# A minibinder against a cyanobacterial nucleotidyltransferase

A phenylalanine on a helix marks the middle of this site on the target, a nucleotidyltransferase from Cyanophyceae. Its designed partner is an 88-residue helical minibinder. All structures here are predictions, and effects on binding are computed from them rather than measured.

Target sequence: MSSRSWQLRVQDILERIDAISELVIEVSFEDVQNNISLTKAILFDLLVIGEASANIDELIRQKYPEIPWRDIISMRNLVIHEYFRVSLEILWDTVKNDLPTLKQQLQNLLEKESQSSQ

Starting binder: DEDEEDVEEFEEKLRELIDLIERYFRRLAAGKDDEETKRLKREIRQKMRELKKMIEEIKDPEVKERFQSRWGLFFKVAKIFFGDEEFQ

That phenylalanine is target Phe44, which forms a nonpolar patch with Leu47 and Val48, bordered by charged residues. Binder helices 1 and 3 lie across it. Each step makes replacements in the incumbent, the best binder so far.

## Helix 1 at the rim of the site

Problem 1. Is the variant with Arg26 to Ser and Ala29 to Pro a weaker or stronger partner for the target?

Solution. Far weaker, by prediction. On helix 1, Arg26 hydrogen-bonds to the backbone of target Ala19 and rests on Leu23, while Ala29 meets target Asn35, Ser37 and Leu38. The variant cannot be placed reliably. Serine may be too short and proline may disrupt the helix, but their effects are not separated.

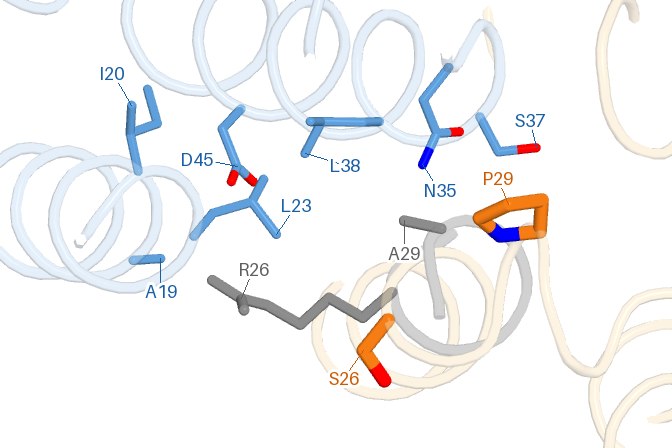
Arg26 to Ser and Ala29 to Pro laid onto the earlier pose, with old side chains gray, new ones orange, and target residues, including Ala19, Leu23 and Leu38, blue. Throughout, dashed lines are the polar contacts of just the one model drawn; the discussion ignores those that don't recur across predictions.

Problem 2. Is the Leu28 to Met variant better than, worse than or the same as the incumbent?

Solution. Better in the model, and Met28 is carried forward. Both side chains only graze target Ser37 from helix 1, so the contacts do not explain the gain.

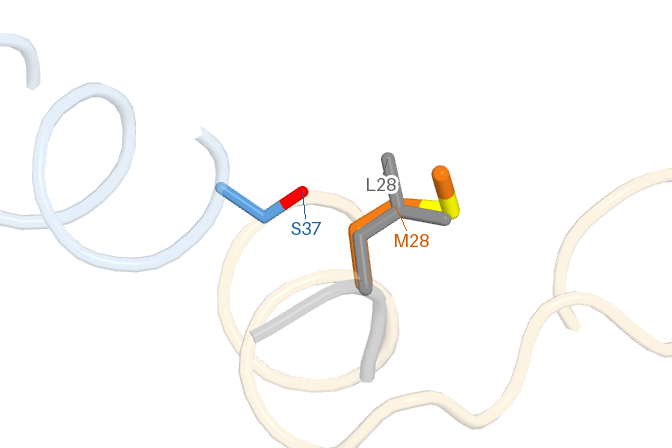
Leu28 to Met beside target Ser37.

## Around the central nonpolar patch

Problem 3. Rate Arg70 to Phe with binder Ile80 to Tyr: helps, hurts or neutral?

Solution. It is predicted to hurt badly. On helix 3, Arg70 forms a salt bridge with target Glu51, and binder Ile80 leans on target Tyr83. No trustworthy complex emerges afterward. Losing the charge pair is a plausible cause, though the bulky tyrosine may contribute.

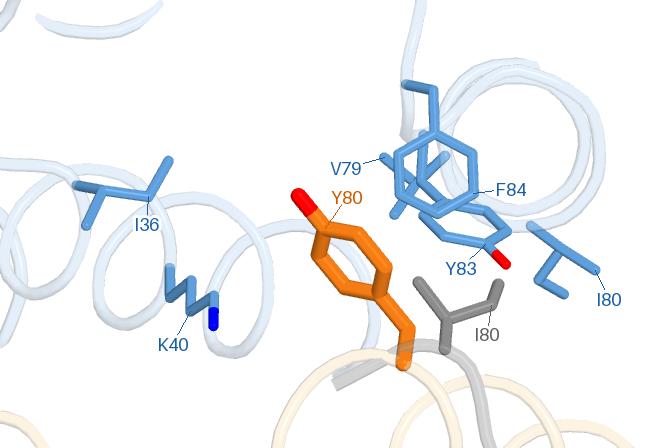
Binder Ile80 to Tyr with target Val79, Ile80 and Tyr83.

Problem 4. Choose one label for Leu73 to Gln with Val77 to Ile: beneficial, detrimental or neutral.

Solution. Strongly detrimental, as computed. Leu73 on helix 3 nestles among target Leu47, Glu51, Arg76 and Ile80, and glutamine keeps only the last. Ile77 retains target Leu47 but trades Phe44 for Val79 and Ile80. A polar amide probably fills leucine's place poorly, although either replacement could matter.

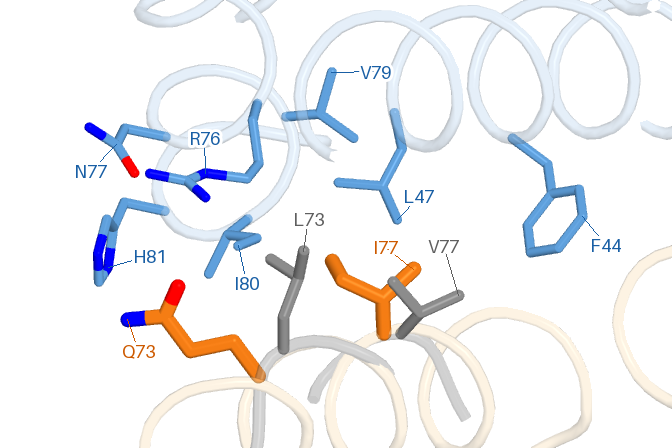
Leu73 to Gln and Val77 to Ile with target Phe44, Leu47 and Ile80.

Problem 5. Does Ile21 to Met with Glu36 to Val weaken or strengthen binding?

Solution. It greatly strengthens predicted binding, and both replacements join the incumbent. Position 21 on helix 1 touches target Phe44 before and after, while position 36 on helix 2 has no consistent target contact. Elsewhere, binder Phe81 gains target Leu43 and binder Glu22 leaves target Phe44. Flexible methionine may fit the ring better than branched isoleucine, but the credit belongs to the pair.

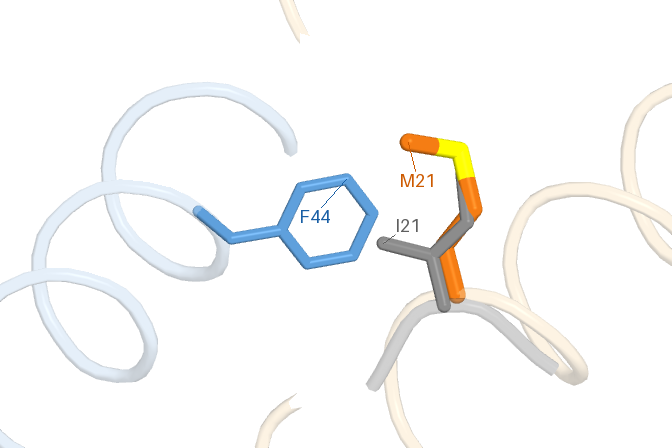
Ile21 to Met beside target Phe44.

Problem 6. Is the variant with Arg70 to Leu and Phe74 to Trp a weaker or stronger partner?

Solution. Much weaker, the model suggests. Leu70 merely brushes target Glu51, giving up the salt bridge and the contact with target Asn55. One turn along helix 3, Trp74 keeps target Phe44, Leu47 and Glu51 and adds Val48, yet binder Phe25, Leu73 and Phe81 all lose some packing. The missing charge or the larger ring may unsettle the fit.

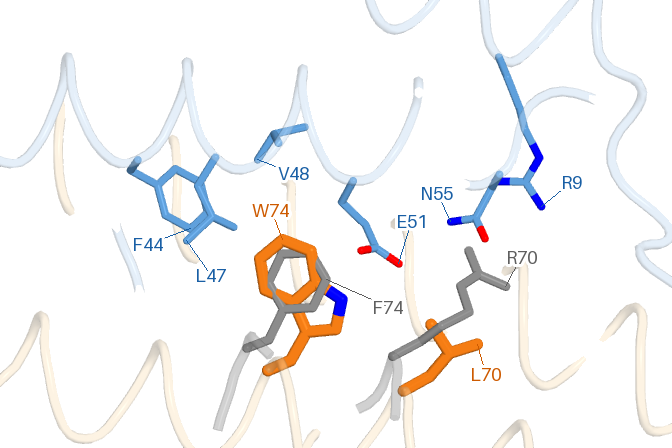
Arg70 to Leu and Phe74 to Trp with target Phe44, Val48 and Glu51.

## Helix 3 near target Tyr83

Problem 7. Is Arg70 to Phe with binder Ile80 to Leu better than, worse than or the same as the incumbent?

Solution. Far worse in prediction. Arg70 pairs with target Glu51 and binder Ile80 touches target Ile80 and Tyr83, but the variant has no dependable placement. Since leucine is a mild replacement, suspicion falls on Phe70, which is not tested alone.

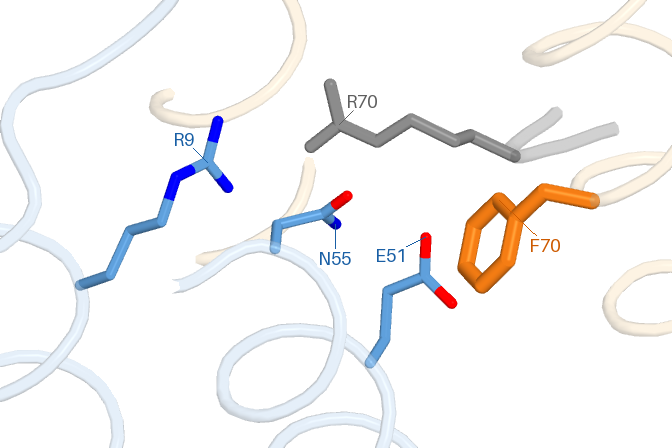
Arg70 to Phe with target Arg9, Glu51 and Asn55.

Problem 8. Rate Phe81 to Tyr: helps, hurts or neutral?

Solution. About neutral, as modelled, so Phe81 stays. Either ring lies against target Lys40 and Tyr83, with tyrosine exchanging target Leu43 for Val79. There seems to be room for a hydroxyl but little use for it.

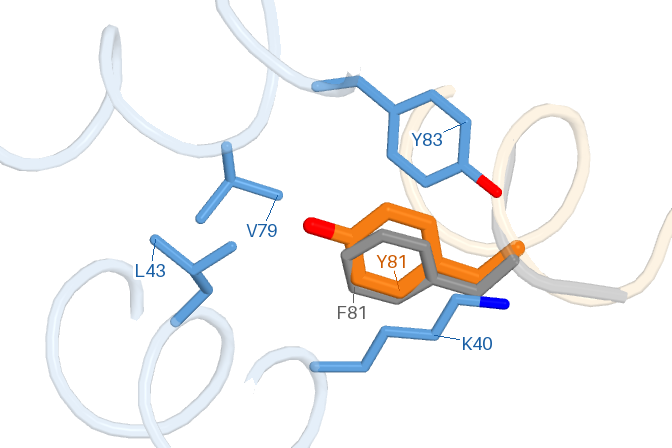
Phe81 to Tyr with target Lys40, Leu43, Val79 and Tyr83.

Problem 9. Choose one label for Phe81 to Met: beneficial, detrimental or neutral.

Solution. Severely detrimental, by computation. Phenylalanine touches target Lys40, Leu43 and Tyr83, whereas methionine holds no lasting contact. Since tyrosine is tolerated, this spot appears to need a broad, rigid ring, with nonpolar character alone falling short.

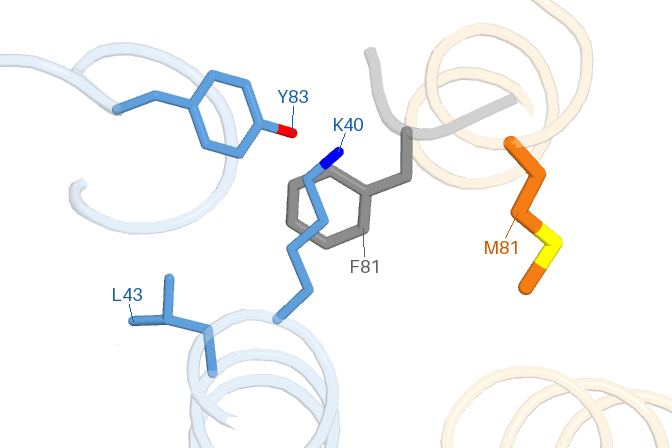
Phe81 to Met with target Lys40, Leu43 and Tyr83.

## The flanks of the interface

Problem 10. Does Arg26 to Met with Ala29 to Leu weaken or strengthen binding?

Solution. It sharply weakens predicted binding. In the incumbent, Arg26 touches target Leu23 and now forms a salt bridge with Asp45, while Ala29 sits against target Leu38. The variant's position is too uncertain to read. Methionine cannot supply arginine's polar bonds, and leucine may crowd the rim, so either could be responsible.

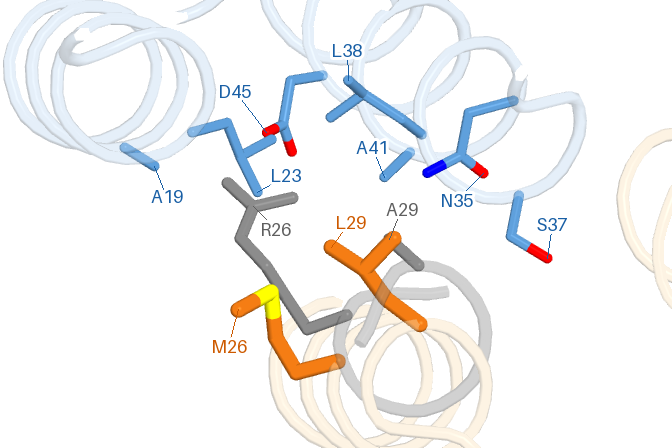
Arg26 to Met and Ala29 to Leu with target Leu23, Leu38 and Asp45.

Problem 11. Is the variant with Leu73 to Glu and binder Ile80 to Trp a weaker or stronger partner?

Solution. It is expected to be far weaker. Glu73 keeps target Ile80 and adds His81 but loses Leu47, Glu51 and Arg76. Trp80 keeps target Tyr83, leaves target Ile80 and reaches Lys40 and Leu43. New hydrogen bonds from binder Trp80 and Arg70 do not rescue the pair, perhaps because a carboxylate is costly near the target's nonpolar Leu47 and acidic Glu51.

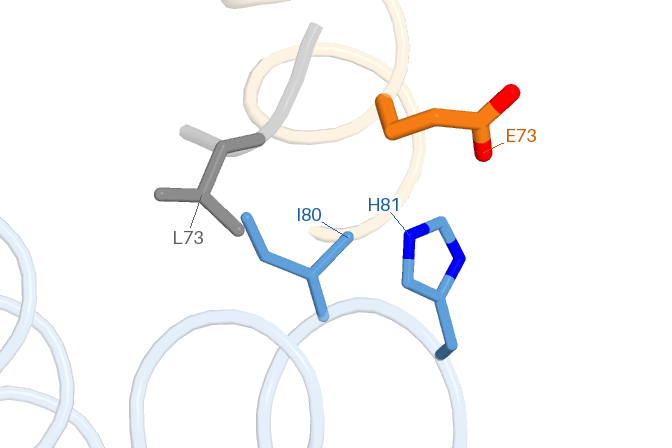
Leu73 to Glu with target Ile80 and His81, the old binder laid onto the new pose.

Problem 12. Is Glu11 to Arg with Leu73 to His better than, worse than or the same as the incumbent?

Solution. Much worse, as computed, with no credible binding arrangement. Glu11 on helix 1 pairs with target Arg9, which an arginine would probably repel. Histidine is flatter and more polar than leucine and may also fit poorly between target Leu47 and Ile80.

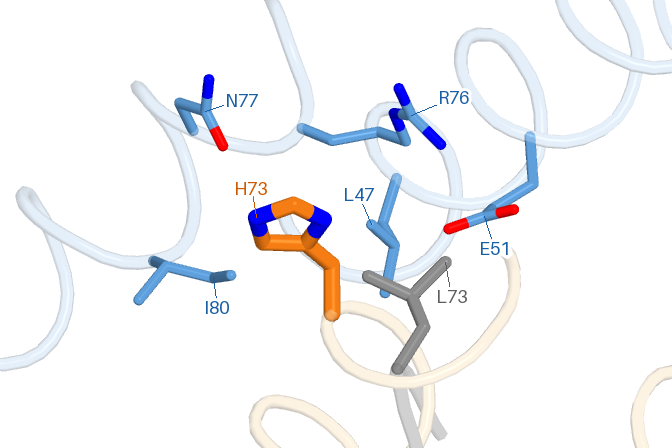
Leu73 to His with target Leu47, Glu51, Arg76 and Ile80.

## Along helix 3 and across to helix 1

Problem 13. Rate Phe74 to Tyr with Val77 to Ile: helps, hurts or neutral?

Solution. Roughly neutral in prediction, and neither is kept. Tyr74 preserves the ring's packing and adds a hydrogen bond to target Glu51, while Ile77 keeps target Leu47 and loses Phe44. The effects may be small or may cancel. Tolerance of Ile77 here points toward Gln73 as the trouble in step 4.

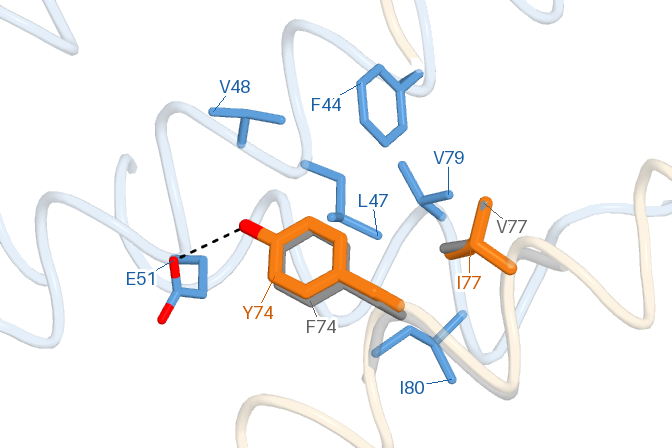
Phe74 to Tyr and Val77 to Ile with target Phe44, Leu47 and Glu51.

Problem 14. Choose one label for Ala29 to Val with Phe74 to Leu: beneficial, detrimental or neutral.

Solution. Detrimental, in the model. Position 29 shifts from target Leu38 to Ser37. Leu74 only skims target Phe44 and Leu47, which the ring covers, and loses Glu51. Thinner packing at the centre is a likely cost, though valine may share the blame.

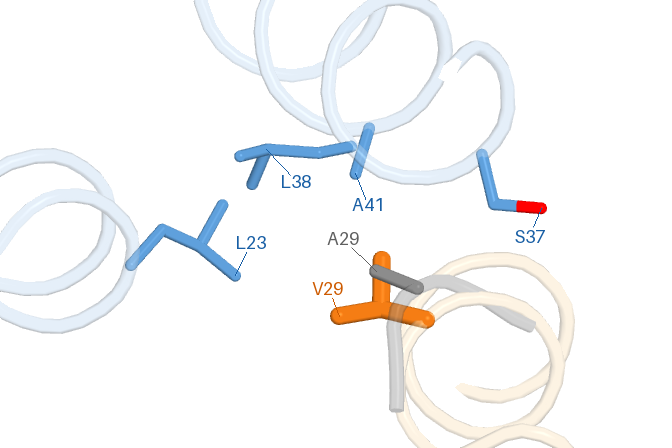
Ala29 to Val with target Ser37 and Leu38.

Problem 15. Does Val7 to Ala with Val77 to Ala weaken or strengthen binding?

Solution. It strengthens predicted binding, and both alanines are carried forward. Position 7 on helix 1 has no regular target contact in either form. Val77 presses on target Phe44 and Leu47, whereas Ala77 just brushes target Leu47, Val79 and Ile80, and binder Glu22 gains target Arg16. These contacts offer no clear explanation, though alanine's greater preference for helices might contribute.

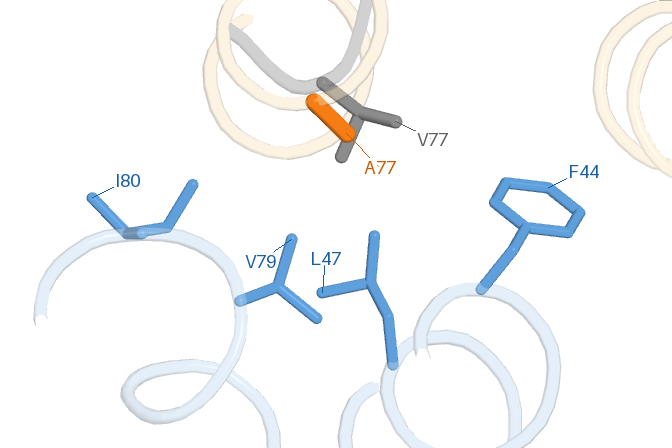
Val77 to Ala with target Phe44, Leu47, Val79 and Ile80.

Problem 16. Is the variant with binder Ile80 to Asp a weaker or stronger partner?

Solution. Far weaker, by prediction. The isoleucine covers target Ile80 and Tyr83, and with aspartate the binder finds no reliable orientation. A short, charged side chain presumably offers little packing and resists shedding water against that surface.

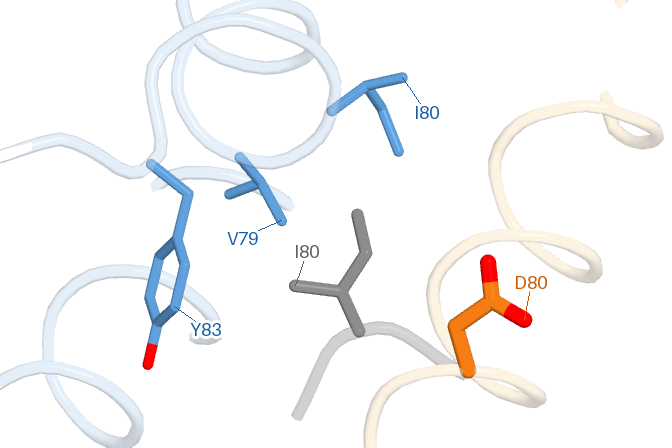
Binder Ile80 to Asp laid onto the earlier pose, with target Val79, Ile80 and Tyr83.

Problem 17. Is Arg15 to Met with Arg70 to Gln better than, worse than or the same as the incumbent?

Solution. Worse, as modelled. On helix 1, Arg15 forms a salt bridge with target Asp12, while Met15 touches target Arg4 instead. Gln70 still reaches target Glu51, but through a hydrogen bond. Together, the neutral contacts seem not to repay the lost charge pairs.

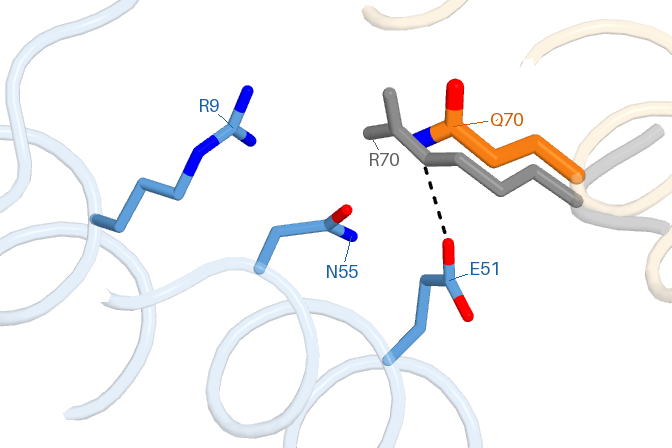
Arg70 to Gln with target Arg9, Glu51 and Asn55.

## The whole interface

The best design comes from step 15 and is predicted to bind far better than the start. It carries Val7 to Ala, Ile21 to Met, Leu28 to Met, Glu36 to Val and Val77 to Ala.

Final binder: DEDEEDAEEFEEKLRELIDLMERYFRRMAAGKDDEVTKRLKREIRQKMRELKKMIEEIKDPEVKERFQSRWGLFFKAAKIFFGDEEFQ

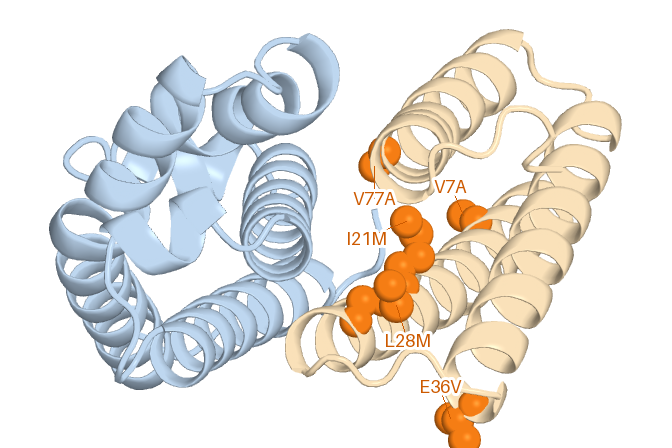
The final complex, with the target pale blue, the binder pale orange and side chains that differ from the start as orange spheres.

The predictions favor a nonpolar cover over target Phe44 and Leu47, built from binder Ile18, Met21, Phe25, Leu73 and Phe74, though Ile18 and Phe25 are never varied. Position 74 appears to accept phenylalanine or tyrosine, and position 77 can be as small as alanine. Beside target Tyr83, single replacements give the clearest guidance: an aromatic ring at binder position 81, and isoleucine rather than aspartate at 80.

Around this core, the favored design matches charges, pairing binder Glu11, Arg15, Asp19 and Arg70 with target Arg9, Asp12, Arg16 and Glu51, respectively. It also keeps binder Arg26 and the small Ala29 at the rim.

The predictions discourage removing binder Arg26 or Arg70, reversing the charge at 11, enlarging Ala29 and putting polar residues at 73, although all of this evidence comes from paired replacements. They also give no support to adding bulk for its own sake: tryptophan at 74 or 80 reaches new target residues, yet both variants carrying it are computed to bind much more weakly.